The target is a ModE family transcriptional regulator from Desulfuromonadia.

Target sequence: MKTIRVRSKVWLEVDGEPLLGDGRERLLLAIQRTGSLNAAAAELGIPYRKVWSQLRQMEEHAPFPLVRRVKGGKGGGSTSLTEQTVALLARYARLKQGLEAMVDEKFREGAQDDL

Starting binder sequence: GITLERDPNDPNTLYASGGPLRVMVTFYVDDDDDDDEDSEEYRRLVQRLAEIAESVVRELFARISRMFMYLFQ

Here is the predicted structure of the unmutated complex.
């Protein structure tokens, strides 16, 4: 017998504007892993301009810069996440992990009440 | 306080708001395999989800407020 499960997606807004969700999390993590917007775009399979525009949209509403350019040499330094962004991502990951567990727990509690 | 509302275009999506923060949560039932007993179980899960959704989203927003309070600084 297969178990049907409830899944959840969570999305955060600040001041009525989108800030962070699964797609934007993947974008920021790809930037962190690769150190480059071009490489992040390649990893995600999307155009470079889309990475740039999504990042700019997030920064319009974020209370801190999301990325900084790291000066390492000629021809295009690297891009890294700010410490505030790293903290944001860590908190978002913990939130999603906790949400799934919380849903499972409340379903279990309610099923017991039915008996 | 916390304001809860349901998405007018998606009954499985709830919003919780307080201050500058808003969270959107979409619930869905993962049903990639079926048998005849699962269709009744599916309906029970959907009904059960409707009963707990508000409580889950309120608790989630409380956690979000604690975890993301630095955004208010």
């Amino acid at each position: 017998m297969k178990t049907i499960r409830v899944r959840s997606k969570v999305w955060l807004e600040v001041d009525g504007e989108p800030l962070l969700g699964d797609g934007r999390e993947r974008l920021l993590l790809a930037i962190q892993r690769t150190g480059s917007l071009n490489a992040a775009a390649a990893e995600l399979g999307i155009p470079y301009r889309k990475v740039w525009s999504q990042l700019r949209q997030m920064e319009e509403h974020a209370p801190f810069p999301l990325v900084r350019r790291v000066k390492g040499g000629k021809g295009g330094g690297s891009t890294s996440l700010t410490e505030q962004t790293v903290a944001l991502l860590a908190r978002y990951a913990r939130l999603k992990q906790g949400l799934e567990a919380m849903v499972d727990e409340k379903f279990r509690e309610g099923a017991q009440d039915d008996l | 306080g916390i304001t809860l509302e349901r998405d007018p275009n998606d009954p499985n999506t709830l919003y919780a708001s307080g201050g500058p923060l808003r969270v959107m949560v979409t619930f869905y039932v993962d049903d990639d395999d079926d048998d005849d007993e699962d269709s009744e179980e599916y309906r029970r899960l959907v009904q059960r989800l409707a009963e707990i959704a508000e409580s889950v989203v309120r608790e989630l927003f409380a956690r979000i407020s604690r975890m993301f309070m630095y955004l208010f600084q």

Every structure and binding effect described here is computed, not measured.

Problem: The starting binder is the first parent sequence. Its helix residue Leu49 rests on target Val6 and Phe107, and its Tyr70 on target Arg91. What happens with Leu49 to Ala plus Tyr70 to Trp?

Solution: Predicted binding is about the same, and neither edit is kept. Ala49 only grazes target Phe107, while Trp70 covers target Ala87, Leu88 and Arg91. Lost and gained packing may cancel.

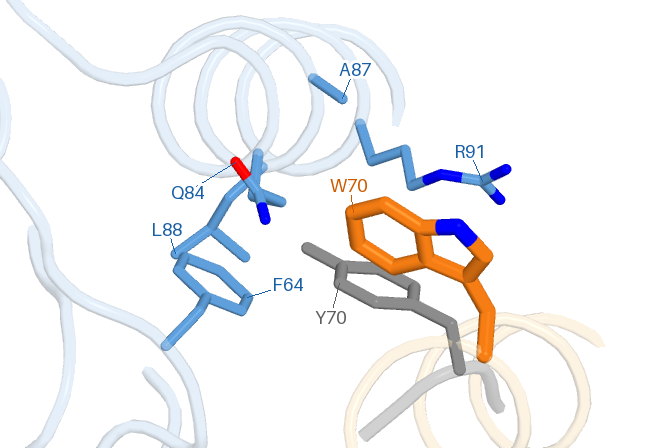
Tyr70 to Trp, with the old side chain gray, the new one orange, and target residues including Ala87, Leu88 and Arg91 blue. Each close-up shows one of several predicted models, with close polar atoms joined by dashes; the text counts only contacts that most of the models share.

Problem: Leu60, in the binder's helix, meets target Leu95, Leu99 and Met102. How does Leu60 to Phe fare?

Solution: The variant comes out ahead in the prediction and becomes the parent sequence. Phe60 touches target Leu99 and Met102 and reaches Val10, probably filling the hydrophobic space between the target's helix and strand better. Strand pairing also shifts register: binder Pro20 bonds with the backbone of target Glu13 instead of Asp15.

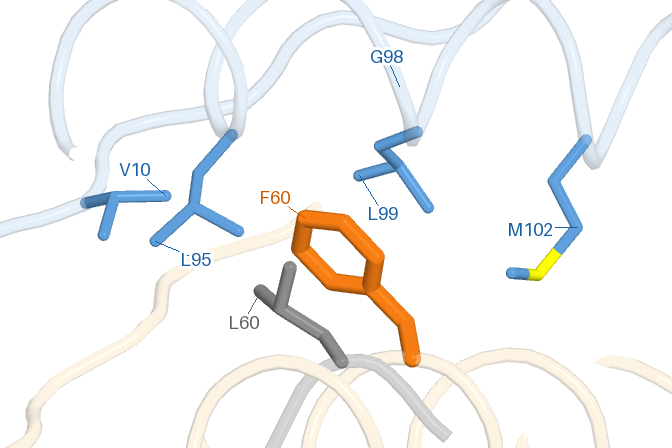
Leu60 to Phe, beside target Val10, Leu99 and Met102.

Problem: Binder Phe60 lies against target Val10, Leu99 and Met102. What does Phe60 to Asp do?

Solution: Predicted binding is far weaker, so Phe60 stays. The binder shifts, and Asp60 rests only on target Leu95. Replacing a large ring with a charge in this oily patch is the likely cost.

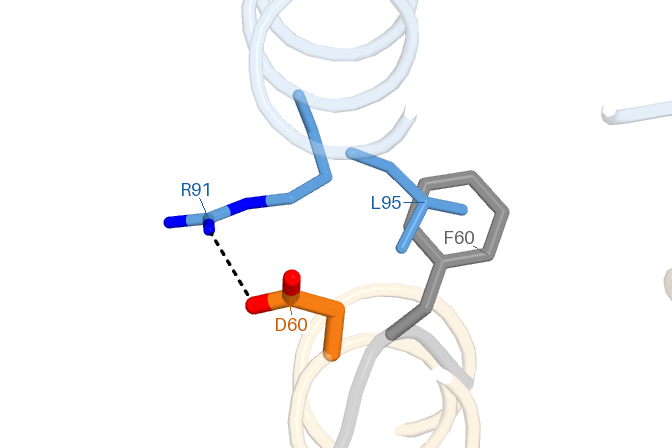
Phe60 to Asp near target Arg91 and Leu95, with the old binder overlaid on the new pose.

Problem: Binder strand residue Leu21 brushes target Val10, Trp11 and Leu12, while binder Phe60 contacts target Val10, Leu99 and Met102. What follows from Leu21 to Phe with Phe60 to Tyr?

Solution: The prediction is roughly level, and the parent sequence stands. Phe21 meets target Leu12. Tyr60 retains the hydrophobic contacts, adds target Leu95 and hydrogen-bonds to target Ser8. Either aromatic ring seems acceptable at 60, though the paired edits could mask each other.

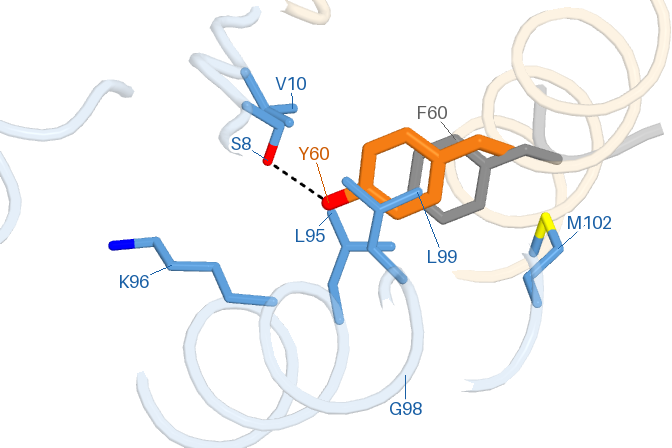
Phe60 to Tyr, among target Ser8, Val10, Leu95, Leu99 and Met102.

Problem: Binder helix residue Leu45 touches target Lys2 and Ile4. What comes of Leu45 to Val?

Solution: Predicted binding hardly changes, and Leu45 stays. Val45 contacts target Ile4 and Phe107, and the strands return to their starting register. A smaller hydrophobic residue apparently suffices.

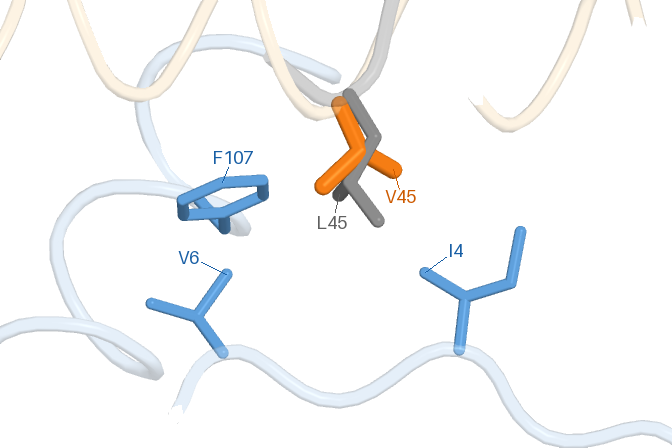
Leu45 to Val near target Ile4, Val6 and Phe107, with the old binder overlaid on the new pose.

Problem: Val29, on the binder's pairing strand, leans on target Lys2. How does Val29 to Leu compare?

Solution: It is a comparable predicted binder and is not kept. Leu29 meets target Ile4 as the pose shifts and the starting register returns, perhaps trading one contact for an equivalent one.

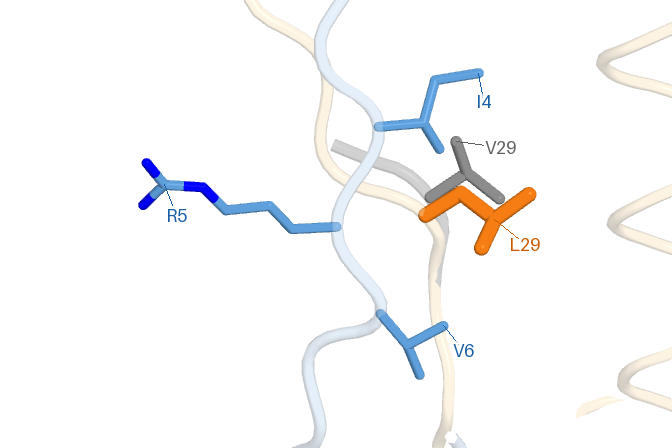
Val29 to Leu near target Ile4, Arg5 and Val6, with the old binder overlaid on the new pose.

Problem: Binder strand residue Val23 sits against target Val10. What is the effect of Val23 to Glu?

Solution: This variant falls far behind in the prediction and is dropped. Glu23 lies against target Leu99, where hydrophobic surroundings probably offer its charge little in return for lost water.

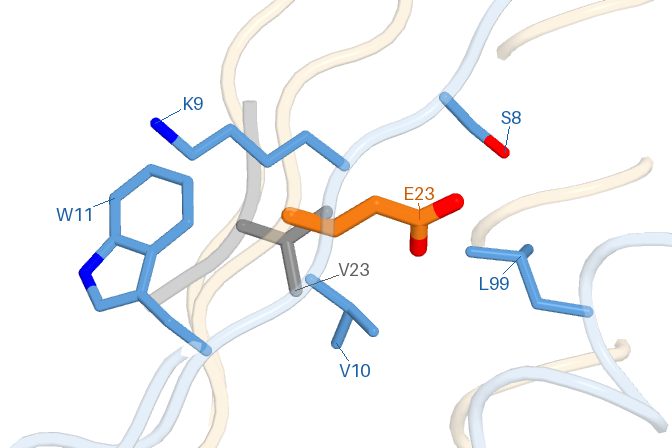
Val23 to Glu, beside target Val10 and Leu99.

Problem: Near the end of the binder's helix, Leu71 skims target Pro63, Phe64, Leu88 and Arg91. What about Leu71 to Met?

Solution: Predicted binding holds steady, and Leu71 remains. Met71 settles against target Leu88 and Arg91, but binder Phe60 loses target Val10, possibly offsetting the gain.

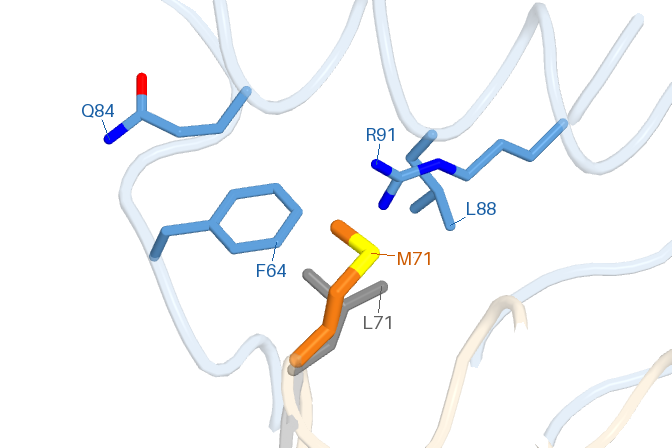
Leu71 to Met, near target Phe64, Leu88 and Arg91.

Problem: Binder strand residue Phe27 contacts target Val6 and Val103. Where does Phe27 to Glu land?

Solution: It is a much poorer predicted binder, so Phe27 stays. Glu27 makes only glancing contact with target Val6. The ring probably bridges the target's strand and helix with a nonpolar surface that glutamate cannot supply.

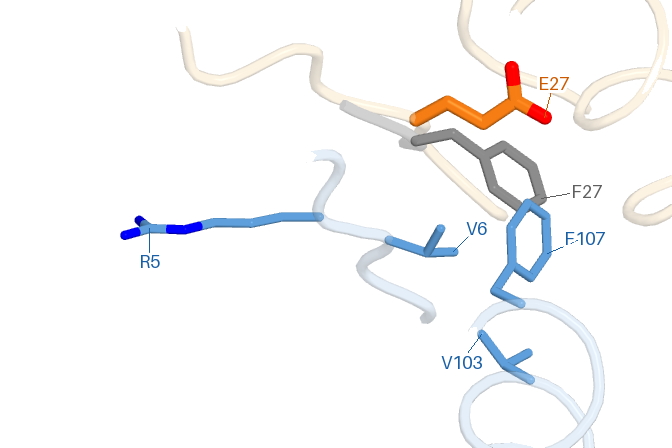
Phe27 to Glu, beside target Val6, Val103 and Phe107.

Problem: Binder Leu21 lightly touches target Val10, Trp11 and Leu12. What does Leu21 to Lys bring?

Solution: Predicted binding is much weaker, and the edit is discarded. The variant cannot be placed reliably on the target, so its contacts are unknown. A charge may be unwelcome beside these hydrophobic residues.

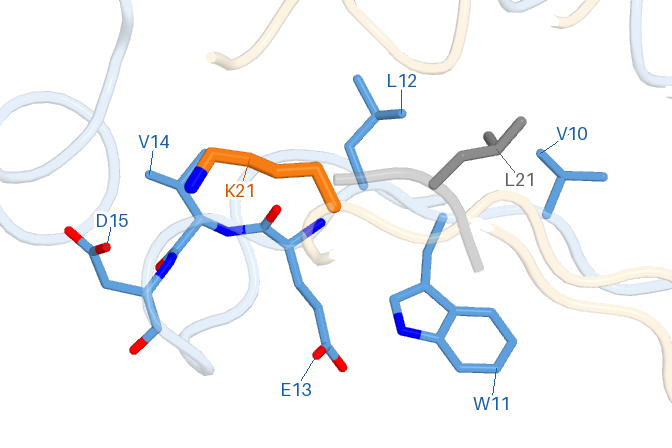
Leu21 to Lys near target Val10, Trp11 and Leu12, with the variant overlaid on the earlier pose.

Problem: Binder Met24 pairs its backbone with target Lys9 and lies across that residue and target Trp11. How does Met24 to Leu do?

Solution: The variant comes out behind in the prediction, and Met24 stays. Leu24 touches and pairs with target Trp11 in the starting register, leaving Lys9. That register is tolerated in other variants, so a poorer fit of branched leucine may matter more.

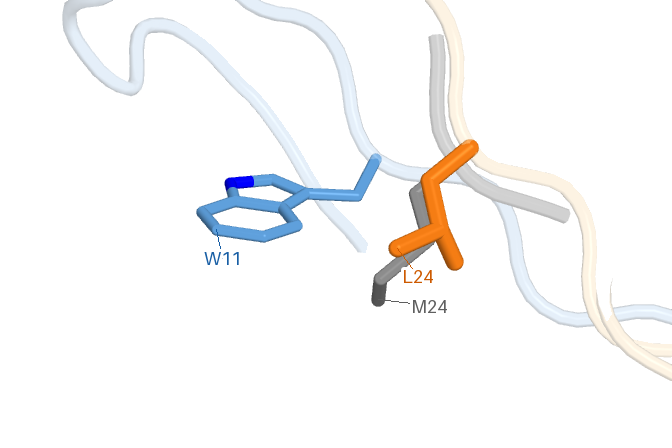
Met24 to Leu at target Trp11, with the old binder overlaid on the new pose.

Problem: Binder Tyr28 bonds to the backbone of target Arg5 and lies along target Arg5, Val6 and Arg7. What results from Tyr28 to Asp?

Solution: Predicted binding weakens sharply, and Tyr28 is retained. The starting register returns, leaving Asp28 with just a backbone bond to target Arg7. Aspartate may be too short to replace the ring's packing with a salt bridge.

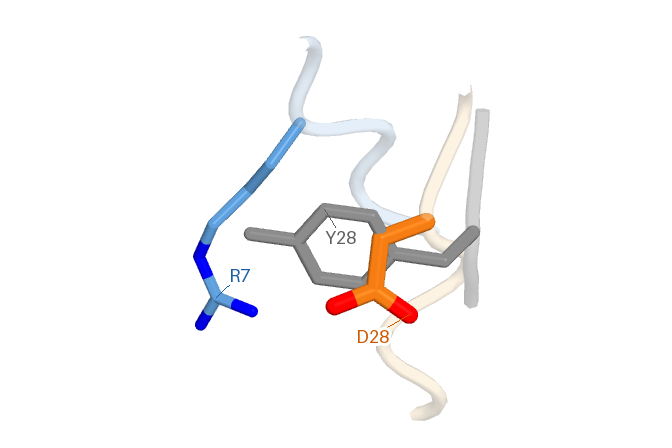
Tyr28 to Asp at target Arg7, with the old binder overlaid on the new pose.

Problem: Binder Thr26 forms a backbone hydrogen bond with target Arg7. What happens with Thr26 to Ser?

Solution: This is a better predicted binder and the new parent sequence. Ser26 keeps the same bond. Elsewhere, binder Tyr15 gains target Trp11 and binder Val23 gains target Leu99, while packing on target Val6 is lost. Removing a methyl group may let the strand settle differently, but the local contacts do not explain the gain.

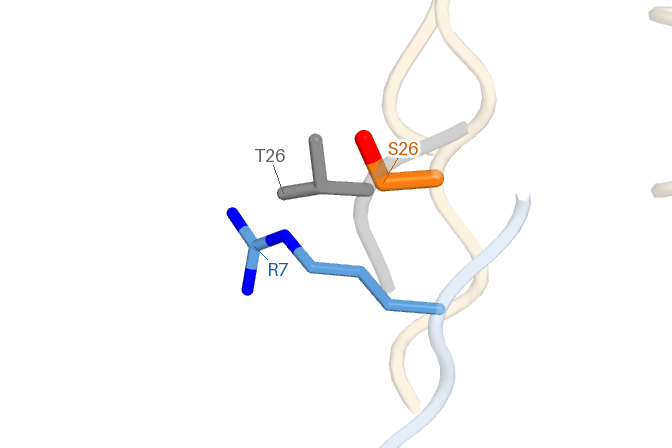
Thr26 to Ser, beside target Arg7.

Problem: Binder Tyr28 now rests on target Arg5 and pairs with its backbone. How does Tyr28 to Glu fare?

Solution: The variant roughly ties in the prediction and is not adopted. Glu28 keeps the backbone bond and forms a salt bridge with target Arg5. Its longer reach may explain the contrast with aspartate, although the parent sequence also differs.

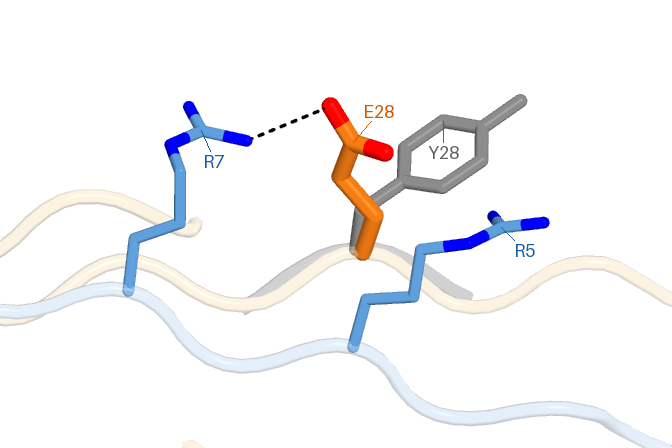
Tyr28 to Glu, beside target Arg5 and Arg7.

Problem: Binder Val29 touches target Lys2, and binder helix residue Ile64 touches target Leu95. What do Val29 to Ile and Ile64 to Asn do together?

Solution: Predicted binding is stronger, and both edits enter the parent sequence. Ile29 only brushes target Thr3, and Asn64 still meets target Leu95. Binder Phe60 gains target Val10 and binder Met67 gains target Arg91, suggesting a subtly reseated helix. Neither edit can be credited alone.

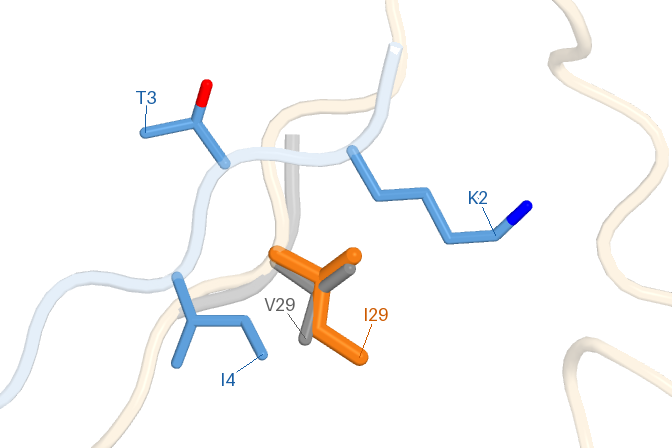
Val29 to Ile, near target Lys2, Thr3 and Ile4.

Problem: Binder strand residue Val25 contacts target Phe107, while binder Leu71 grazes target Pro63, Phe64 and Arg91. What comes of Val25 to Ser with Leu71 to Lys?

Solution: The pair makes a poorer predicted binder and is dropped. Ser25 merely skims target Val6, Arg7 and Ser8, and Lys71 finds no lasting partner. Lost hydrophobic contact is a plausible cause at either position.

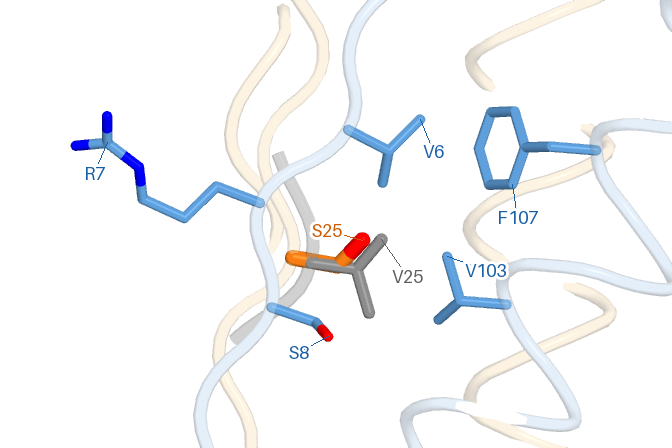
Val25 to Ser, with target Val6, Arg7, Ser8 and Phe107.

Problem: Binder Tyr70 now has no consistent contact with the target. What is the effect of Tyr70 to Phe?

Solution: Predicted binding is essentially unchanged, so Tyr70 stays. Phe70 leans on target Arg91, a peripheral contact that seems to add little.

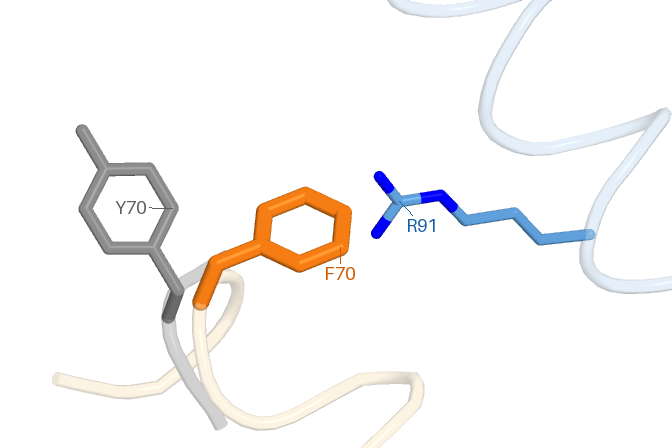
Tyr70 to Phe, beside target Arg91.

Problem: Binder Met24 lies on target Lys9 and Trp11, and binder Tyr28 on target Arg5. How does Met24 to Glu plus Tyr28 to Glu compare?

Solution: It runs about even in the prediction, and neither edit is kept. Both backbone bonds persist, Glu24 touches target Trp11, and Glu28 forms a salt bridge with target Arg5. This face of the strand probably tolerates glutamate because basic target side chains lie nearby.

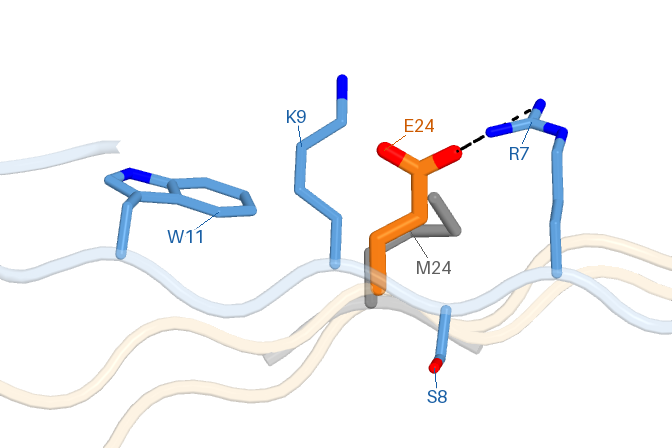
Met24 to Glu, near target Arg7, Lys9 and Trp11.

Problem: Binder helix residue Val56 nestles among target Met102, Val103, Lys106 and Phe107. What does Val56 to Ala do?

Solution: Predicted binding stays about the same, and Val56 remains. Ala56 still contacts target Val103 and Lys106, while binder Ala53 picks up target Phe107, so neighbours may compensate for the smaller side chain.

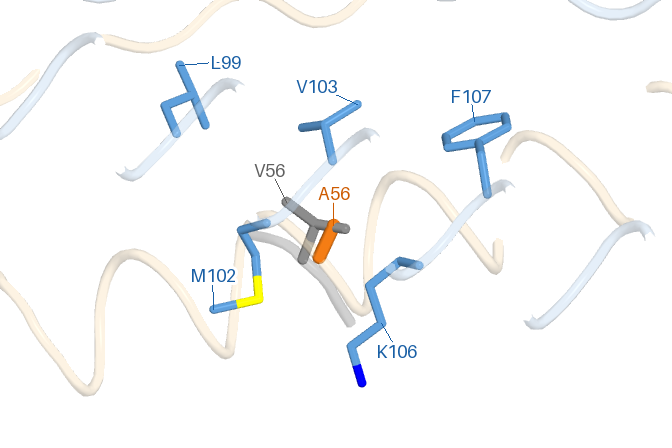
Val56 to Ala, among target Met102, Val103, Lys106 and Phe107.

The best design overall carries Thr26 to Ser, Val29 to Ile, Leu60 to Phe and Ile64 to Asn. It comes out far ahead of the start in the prediction, with a confidently modelled interface.

Final binder sequence: GITLERDPNDPNTLYASGGPLRVMVSFYIDDDDDDDEDSEEYRRLVQRLAEIAESVVREFFARNSRMFMYLFQ

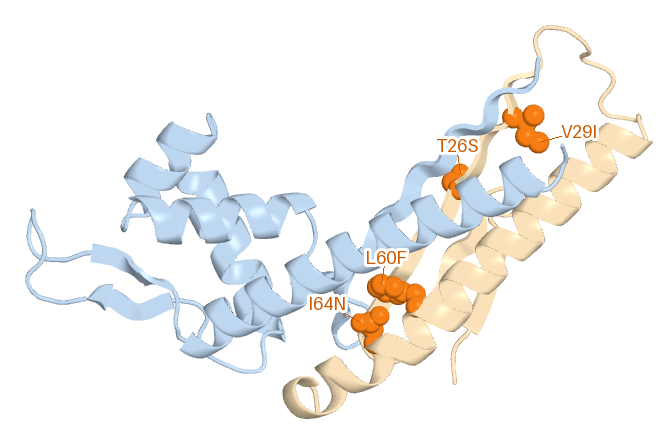
The final complex, with the target pale blue, the binder pale orange and side chains that differ from the start as orange spheres.

The predictions favor a binder that pairs a strand with the target's strand and lays a helix along the target's helix. Binder Pro20, Arg22, Met24, Ser26, Tyr28 and Asp30 make backbone bonds from target Glu13 back to Thr3. Binder Arg22, Asp30, Asp31 and Glu59 add salt bridges to target Glu13, Arg5, Lys2 and Lys106, respectively. Serine is preferred to threonine at binder position 26. Longer side chains seem to suit 24 and 28, where glutamate is tolerated, whereas leucine at 24 and aspartate at 28 weaken predicted binding.

On the strand's other face, the predictions favor hydrophobic residues at binder positions 21, 23, 27 and probably 25, against target Val10, Leu95, Leu99 and Phe107. In the binder's helix they favor an aromatic ring at 60, flanked by packing from Leu49, Ile52, Val56, Met67, Phe68 and Phe72, with some freedom at 45, 56, 70 and 71. The clearest thing to avoid is charge in the hydrophobic core: lysine at binder position 21, glutamate at 23 or 27, and aspartate at 60 each make predicted binding far weaker.